The target was an ABM domain-containing protein from leotiomyceta.

Target sequence: MASLHITWHFAPEHVPTFYEALRPLHEKLVQEKECLYFNVYDIMQQPGVVRLVEIWDCDMKWMAEVQSKKDYYAPFFEATKKISLQPQNIEFMKGVGEFRFMRL

Starting nanobody, numbered sequentially along the chain: EVQLVESGGGLVQAGGSLRLSCAASGSSSSILEVGWYRQAPGKQRVVVASILLFGLISYSNSVKGRFTISRDNAKNTVYLQMNSLKPEDTAVYYCWLLDADEKDYWGQGTQVTVSS

Predicted structure:
């Protein structure tokens, strides 16, 4: 499974603009069968810091060659760049299967 | 397997410019991230700039506005344009690549020395 975090730093008043830019991307991503989890978080101790968490039913090769090249990403990342105080941080993560658990 | 070869390092006066190149050869899985780290004498190796998936580019705060990372896919080469160089930029600069098989590759490094 491919897992990633993306973290942005905005002035707090720009966070609603981020959500407007995210909405079209979210609509596309929830239709992708490989998308297992998608959620957005405000960091409570750091106003204006927003984190996206994704878990995909694919390997990192497929993510790199197929999913990351979808044309619906570019409008989103261009919009977030305009309001970012610094470049976003992206972390590719490897799940530790021994500790994996989810209750819905 | 991938080999990374850096070039373009050297001695330059403060305020000057250098362009580093990193040529990748061999065959690899898809690239997740490629970029530059540096290691100053007695310090840990730290990230300088990188190119990630989705066309994203990241810079450390110490180089933002002065350095520009770019890639030429036809030549399998990554560049670091370093402008407005400062003595604190003196370090060995390493090219680094992470592929989709979670294998990372390092070049042997190129020395950059910025004199006052």
């Amino acid at each position: 499974m491919a897992s990633l975090h993306i973290t942005w730093h905005f002035a707090p008043e720009h966070v609603p603009t981020f959500y407007e830019a995210l909405r079209p991307l979210h609509e596309k991503l929830v239709q992708e069968k490989e998308c297992l989890y998608f959620n957005v978080y405000d960091i409570m101790q750091q106003p204006g810091v927003v984190r996206l968490v994704e878990i995909w039913d694919c390997d990192m090769k497929w993510m790199a060659e197929v999913q990351s090249k979808k044309d619906y990403y570019a409008p989103f990342f261009e919009a977030t760049k305009k309001i970012s105080l610094q470049p976003q941080n992206i972390e590719f993560m490897k799940g530790v299967g021994e500790f994996r658990f989810m209750r819905l | 397997e991938v080999q990374l070869v850096e070039s373009g390092g050297g001695l330059v006066q403060a305020g000057g410019s250098l362009r580093l190149s990193c040529a990748a050869s061999g065959s690899s899985s898809s690239i997740l991230e490629v970029g530059w780290y540096r290691q100053a004498p007695g310090k840990q190796r730290v990230v300088v700039a990188s190119i990630l998936l989705f066309g994203l580019i990241s810079y450390s705060n110490s180089v933002k506005g002065r350095f520009t990372i770019s890639r030429d896919n036809a030549k399998n080469t990554v560049y670091l344009q370093m402008n407005s160089l400062k003595p604190e930029d003196t370090a060995v600069y390493y090219c680094w690549l992470l592929d989709a098989d979670e294998k990372d590759y390092w070049g042997q490094g190129t020395q950059v020395t910025v004199s006052s």

All structures and binding outcomes here were computed, and none was measured.

## Step 1: Ile31Gln + Leu32Phe

With Ile31Gln + Leu32Phe in the binder's CDR1, predicted binding held about level, and the starting design remained the parent. Gln31 only grazed target Ala64, as isoleucine had. The larger Phe32 kept leucine's contact with target Met60 and also reached Phe92, as did binder Phe54, but the added nonpolar contact brought no evident benefit.

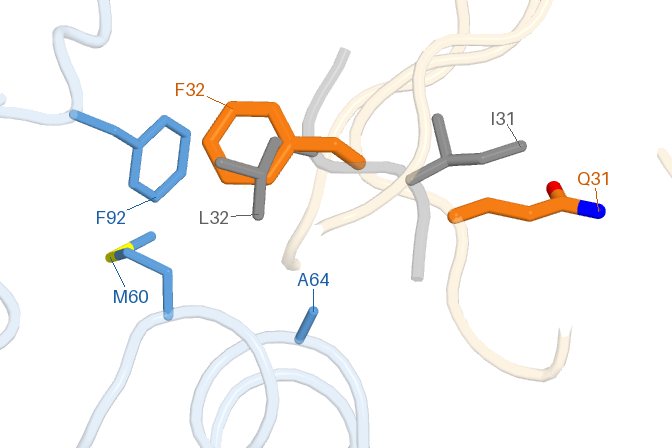
Ile31Gln + Leu32Phe beside target Met60, Ala64 and Phe92, with old side chains gray, new ones orange and target residues blue. Here and below, any dashes link polar atoms that lie close in one sampled model; the description keeps to bonds found in a majority of the models.

## Step 2: Ile31Val + Leu53Phe

The Ile31Val + Leu53Phe variant lost much of the parent's predicted binding strength and was dropped. It could not be placed reliably on the target. Ile31 had been peripheral, whereas Leu53 in CDR2 had nestled between the target's helical Ala64 and Ser68 and Phe92 on a strand. A rigid ring may have been too bulky there.

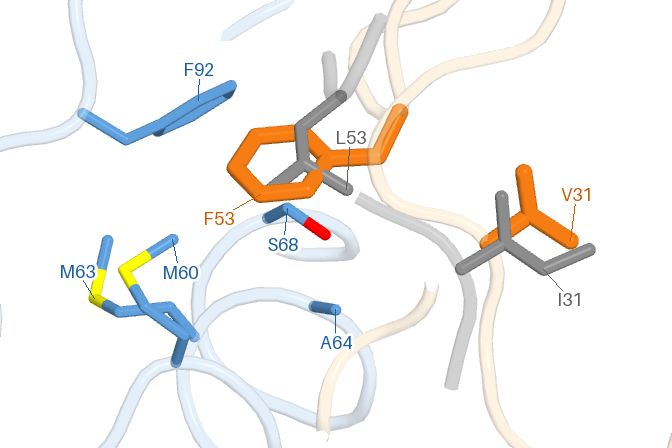
Ile31Val + Leu53Phe with target Met60, Met63, Ala64, Ser68 and Phe92.

## Step 3: Ser29Leu + Ser30Lys + Phe54Trp

Ser29Leu + Ser30Lys + Phe54Trp appeared to impair modelled binding severely, leaving no dependable complex, and was discarded. Ser29 had only brushed target Lys61, but Ser30 had hydrogen-bonded to Glu65, and Phe54 had lain against Ser68, Tyr73, Phe77 and Ile90. Longer side chains could have spoiled either fit, even with lysine's charge complementing Glu65.

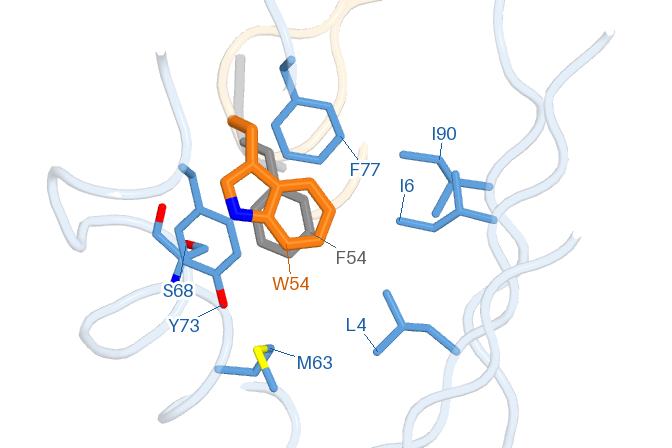
Phe54Trp with target residues including Ser68, Tyr73, Phe77 and Ile90.

## Step 4: Ser30Glu + Ala100Gln

Predicted binding after Ser30Glu + Ala100Gln was greatly reduced, and the parent stayed. The binder's position became uncertain. Glutamate replaced the hydroxyl that had bonded to target Glu65 with a like charge, while glutamine added length in CDR3, where alanine had sat against Met60 and Lys61. Both sites may have needed small residues.

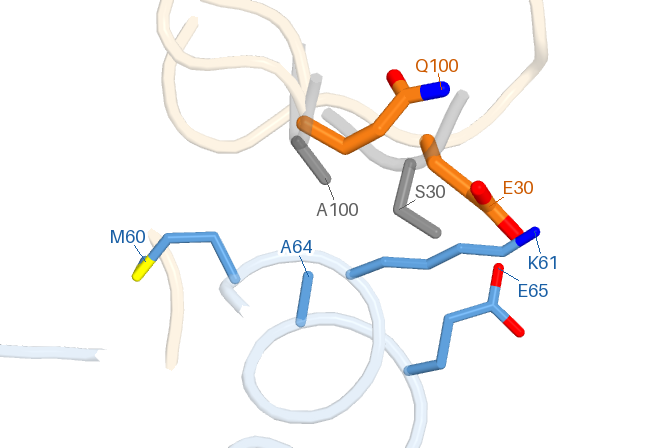
Ser30Glu + Ala100Gln with target Met60, Lys61, Ala64 and Glu65.

## Step 5: Leu52Ile + Tyr59Asn

For Leu52Ile + Tyr59Asn, both in CDR2, the computed verdict was favorable, and this design became the parent. Leu52 had contacted target Ile90, and isoleucine, which branches nearer the backbone, touched both Ile90 and Phe92. Asn59 skimmed target Pro87, as tyrosine had. The wider strand contact may have helped, but the two changes were not separated.

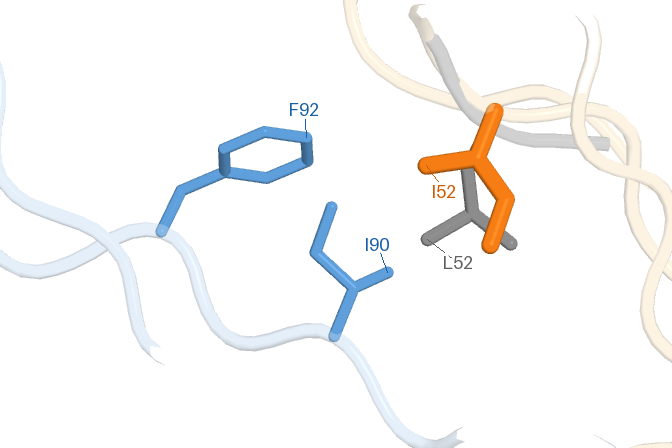
Leu52Ile with target Ile90 and Phe92.

## Step 6: Leu53Phe + Ala100Ser

The sequence containing Leu53Phe + Ala100Ser was predicted to bind far more loosely and was set aside. No reliable arrangement replaced the contacts of Leu53 with target Ala64, Ser68 and Phe92, or of Ala100 with Met60 and Lys61. Phe53 had now given this result with different companions, strengthening the suspicion of crowding.

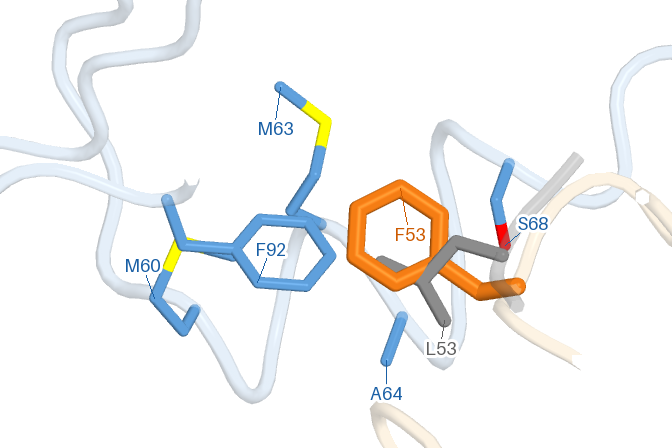
Leu53Phe with target Met60, Met63, Ala64, Ser68 and Phe92.

## Step 7: Leu53Thr + Glu102Lys

With Leu53Thr + Glu102Lys, predicted binding worsened, and neither change was kept. Thr53 hydrogen-bonded to target Ser68 and still met Phe92, but lost leucine's contact with Ala64, while binder Ile52 came away from Ile90. In CDR3, the charge reversal removed Glu102's salt bridge to target Lys94 and left no lasting contact. The new hydrogen bond apparently did not make up for these losses.

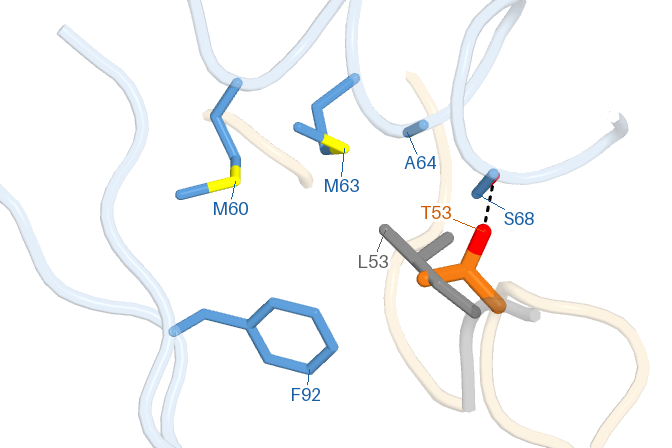
Leu53Thr with target Met60, Met63, Ala64, Ser68 and Phe92.

## Step 8: Leu56Val + Asp99Gly

The Leu56Val + Asp99Gly variant gained predicted strength over the parent and replaced it. In CDR2, the shorter Val56 stayed against target Phe77 and exchanged Gln88 for the nonpolar Ile90, while binder Leu53 picked up Met63. Position 99 in CDR3 made no persistent contact before or after. CDR2 may have seated better, though an indirect effect of glycine's flexibility or the lost charge was also possible.

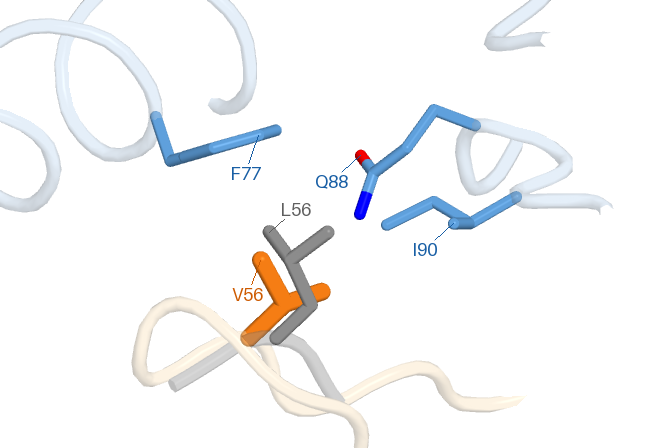
Leu56Val with target Phe77, Gln88 and Ile90.

## Step 9: Leu53Met + Asn59Tyr

Leu53Met + Asn59Tyr appeared to impair modelled binding and was not retained. Met53 met the same target residues as leucine (Met63, Ala64, Ser68 and Phe92), and the restored Tyr59 remained at the fringe of Pro87. The contacts did not explain the decline, although flexible methionine generally costs more to hold in place.

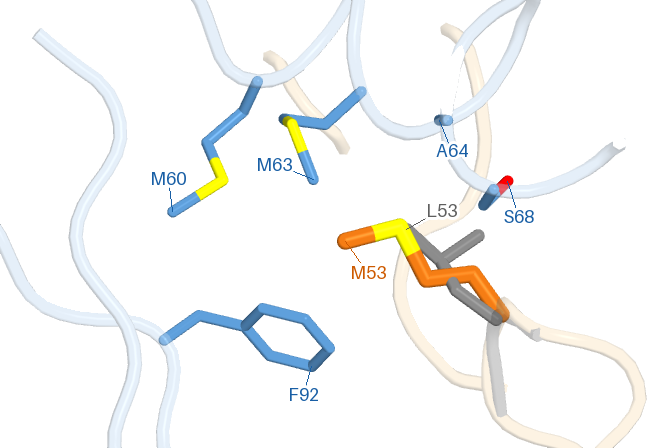
Leu53Met with target Met60, Met63, Ala64, Ser68 and Phe92.

## Step 10: Ile31Asn + Val56Trp

Predicted binding after Ile31Asn + Val56Trp fell sharply, so the parent stood. Position 31 still only grazed target Ala64. Trp56 added Ile6 and Gln88 to valine's partners, Phe77 and Ile90, and binder Glu102 reached Met60. However, Leu53 and Phe54 both lost target Met63, and Phe54 also lost Leu4, suggesting that the large ring displaced its CDR2 neighbors.

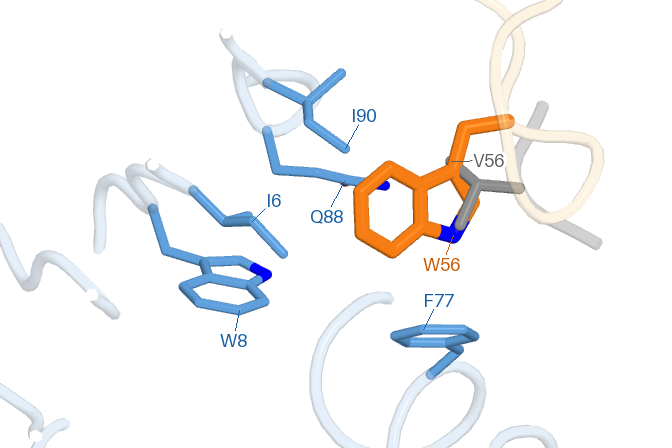
Val56Trp with target Ile6, Trp8, Phe77, Gln88 and Ile90.

## Step 11: Val56Thr + Leu98Phe

The computed verdict on Val56Thr + Leu98Phe was strongly unfavorable, and the pair was dropped. Threonine, a polar near-match for valine, hydrogen-bonded to target Gln88 and kept Ile90 but left Phe77. In CDR3, Phe98 lost leucine's faint touch on Phe92. Binder Ser30 gained Lys61, while Leu53 lost Met63. The thinner nonpolar packing plausibly outweighed the new bond.

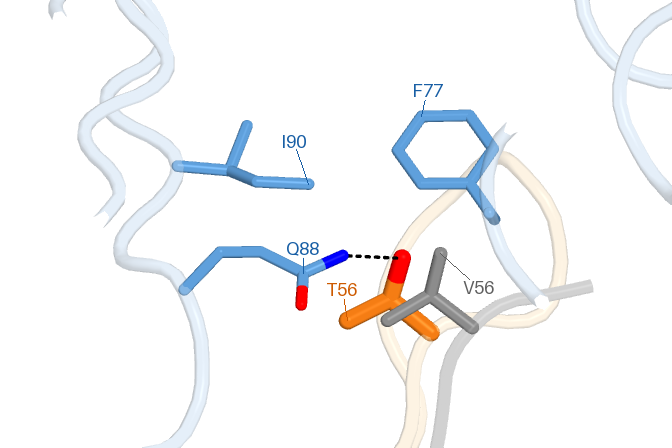
Val56Thr with target Phe77, Gln88 and Ile90.

## Step 12: Val34Ile + Leu53Met + Ala100Ser

The sequence containing Val34Ile + Leu53Met + Ala100Ser was expected to bind more loosely and was not adopted. Position 34 in CDR1 stayed off the target, Met53 kept leucine's partners, and Ser100 lay against target Met60 and Lys61 as alanine had. Binder Ser28 even gained a backbone hydrogen bond to Lys61. The contacts offered no explanation, though Met53 was shared with step 9.

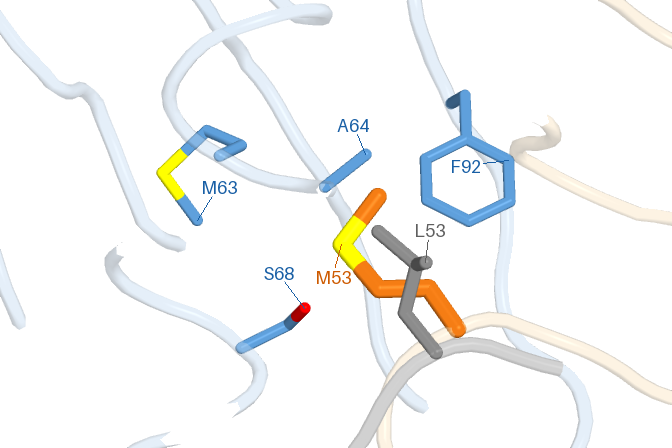
Leu53Met with target Met63, Ala64, Ser68 and Phe92.

## Step 13: Ser30Arg + Leu32Trp

With Ser30Arg + Leu32Trp, predicted binding worsened greatly, and the parent was kept. The complex could not be modelled with confidence. Ser30 had bonded to target Glu65, and Leu32 by now rested on Met60 and Phe92. Long residues of either charge at position 30 had all accompanied large losses, hinting at a size limit, but Trp32 could also have crowded the site.

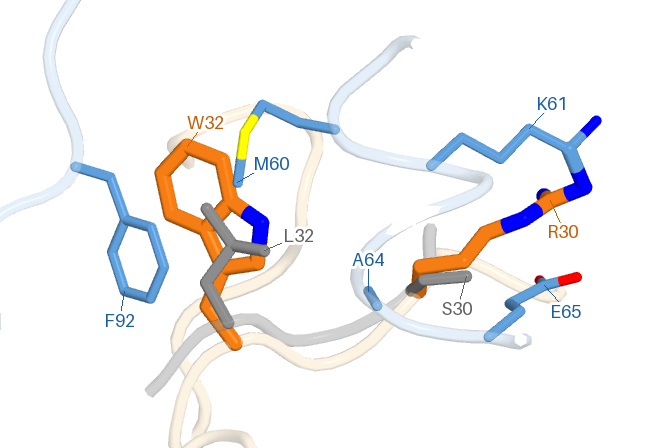
Ser30Arg + Leu32Trp with target Met60, Lys61, Ala64, Glu65 and Phe92.

## Step 14: Glu33Gln + Asn59Tyr + Ala100Ser

The Glu33Gln + Asn59Tyr + Ala100Ser variant lost predicted strength against the parent and was discarded. Position 33 in CDR1 had no stable target contact, charged or neutral. Tyr59 skimmed target Pro87, and Ser100 retained Met60 and Lys61. These unchanged contacts left the result unexplained, although restoring Tyr59 had also accompanied the decline in step 9.

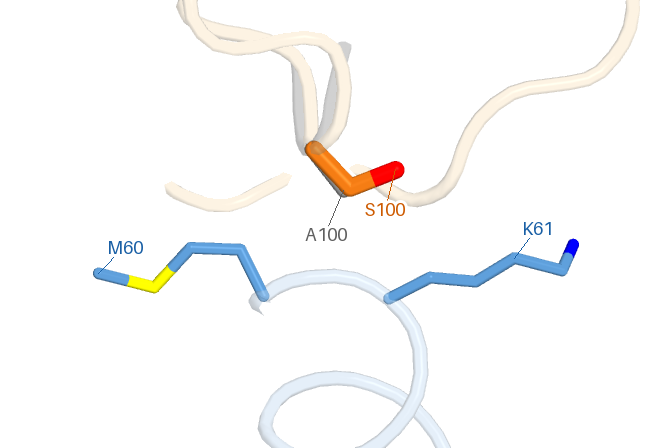
Ala100Ser with target Met60 and Lys61.

## Step 15: Ile52Leu + Asn59Met + Ala100Leu

Ile52Leu + Asn59Met + Ala100Leu appeared to impair modelled binding severely and went no further. Leu52 kept target Ile90 but lost Phe92, and Met59 drifted from Pro87. Leu100 still touched Met60 and Lys61, yet binder Leu32 lost Met60, Leu53 lost Met63 and Glu102 lost Lys94. Extra bulk at position 100 may have pushed the binder away from the helix.

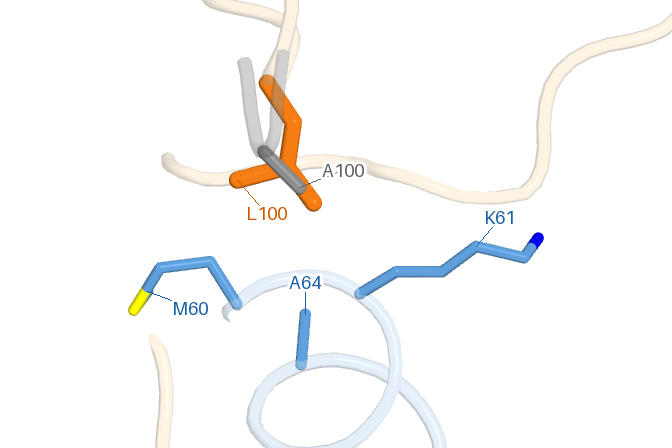
Ala100Leu with target Met60, Lys61 and Ala64.

## Step 16: Phe54Ser + Leu98Met

Predicted binding after Phe54Ser + Leu98Met was much reduced, with no trustworthy placement, and the parent remained. Phe54 had spanned target Leu4, Met63, Ser68, Tyr73 and Phe77, a largely nonpolar surface that serine could hardly cover. Leu98 had only brushed Phe92, so losing the ring seemed the likelier cause.

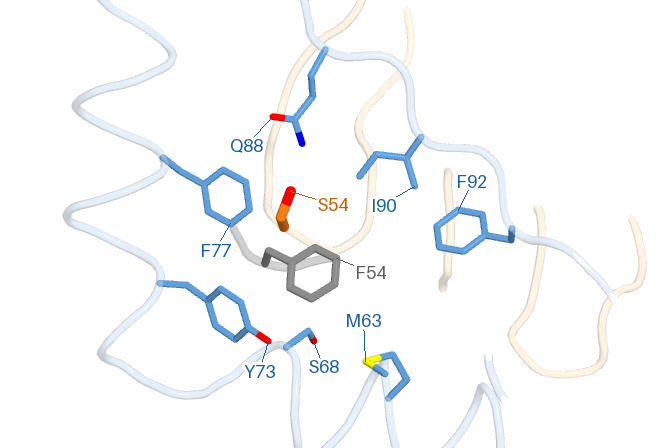
Phe54Ser with target residues including Met63, Ser68, Tyr73 and Phe77.

## Step 17: Ser29Val + Ile52Asp + Ala100Ser

For Ser29Val + Ile52Asp + Ala100Ser, the computed verdict was favorable, and all three were carried forward. Position 29 stayed off the target, and Ser100 kept Met60 and Lys61. Asp52 gave up isoleucine's packing against Ile90 and Phe92, only grazing Gln88 and Ile90.

The rest of CDR2 shifted its contacts. Leu53 gained a backbone hydrogen bond to target Ser68, Phe54 exchanged Leu4 and Met63 for Ile90, and Val56 exchanged Ile90 for Gln88. This reseating may have explained the gain, but no single change could be credited.

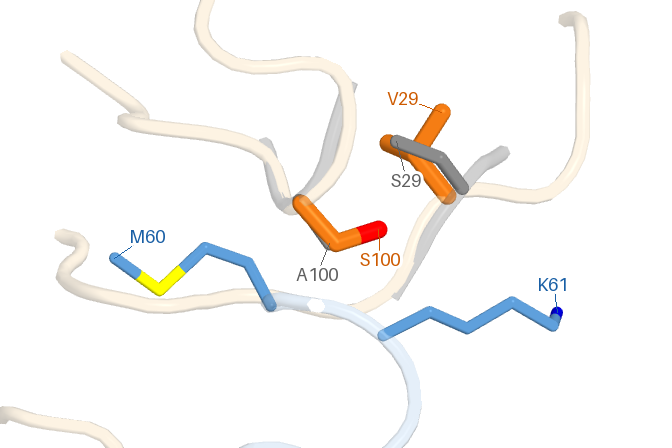
Ser29Val + Ala100Ser with target Met60 and Lys61.

## Step 18: Leu53Gly + Leu98Met

The sequence containing Leu53Gly + Leu98Met was predicted to bind far more loosely and was dropped. Its position on the target was unresolved. Glycine removed the side chain lying among target Met63, Ala64, Ser68 and Phe92, and may have loosened the backbone bonded to Ser68. Leu98 had by now settled against Phe92, so Met98, shared with step 16, could also have contributed.

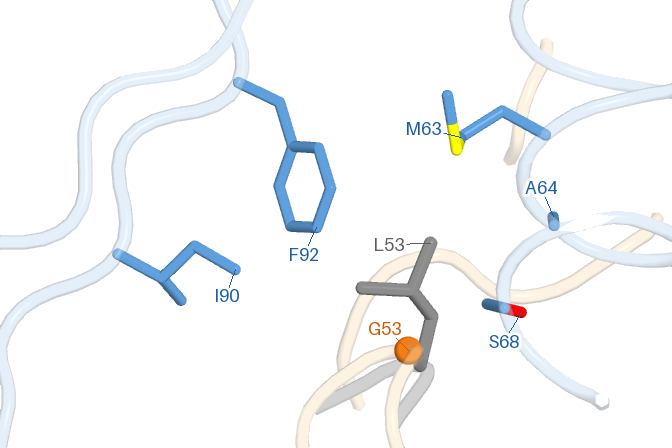
Leu53Gly with target Met63, Ala64, Ser68, Ile90 and Phe92.

## Step 19: Phe54Met + Ile57Thr

With Phe54Met + Ile57Thr, predicted binding worsened greatly, and the parent stayed. Met54 kept target Ser68, Tyr73 and Phe77 but lost Ile90. Position 57 in CDR2 lost its backbone hydrogen bond to Lys81 and merely skimmed Pro87, and Leu53 lost its bond to Ser68. Binder Asp52 gained a hydrogen bond to Gln88 and Glu102 reached Met60, apparently too little to offset a loosened CDR2.

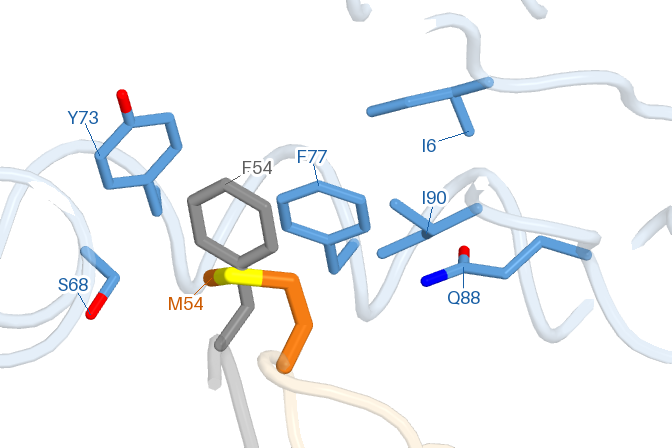
Phe54Met with target Ile6, Ser68, Tyr73, Phe77, Gln88 and Ile90.

## The final design and the target's preferences

The best design came from step 17 and carried Ser29Val + Leu52Asp + Leu56Val + Tyr59Asn + Asp99Gly + Ala100Ser relative to the start. It was predicted to bind far better than the starting nanobody, through a confidently modelled interface.

Final sequence: EVQLVESGGGLVQAGGSLRLSCAASGSSVSILEVGWYRQAPGKQRVVVASIDLFGVISNSNSVKGRFTISRDNAKNTVYLQMNSLKPEDTAVYYCWLLGSDEKDYWGQGTQVTVSS

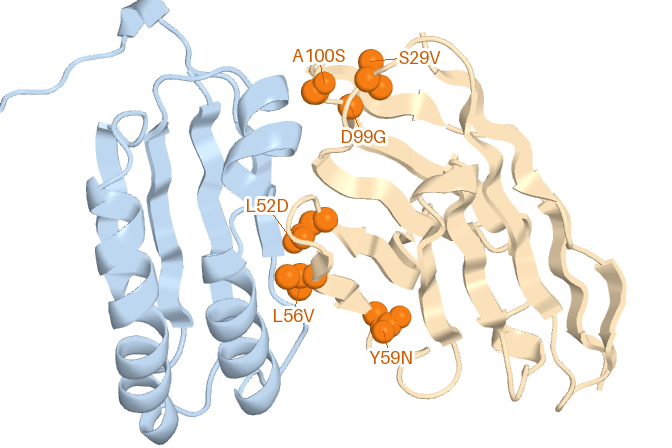
The whole final complex, with the target pale blue, the binder pale orange and side chains that differ from the start as orange spheres.

Because changes always came in groups, the preferences at individual positions were inferences. The predictions favored a nonpolar CDR2 core of closely matched size. Leu53 sat among target Met63, Ala64, Ser68 and Phe92, and Phe54 against Ser68, Tyr73, Phe77 and Ile90. Every variant replacing either fared worse. Compact, nonpolar Val56 suited the edge of Phe77, and backbone hydrogen bonds ran from Leu53 to target Ser68 and from Ile57 to Lys81. Position 52 did not need to be hydrophobic.

Around that core, the predictions favored small residues facing the target helix: Ser30 bonding to Glu65, and alanine or serine at 100 against Met60 and Lys61. Leu32 and Leu98 supplied further nonpolar contact with target Phe92, with phenylalanine also tolerated at 32. Glu102 stayed beside Lys94, though without its original salt bridge, and asparagine at 59 accompanied better results than tyrosine.

The predictions argued against long side chains at 30 and 100, tryptophan at 32, 54 or 56, a positive charge at 102, and trading nonpolar packing at 53 or 56 for a side-chain hydrogen bond.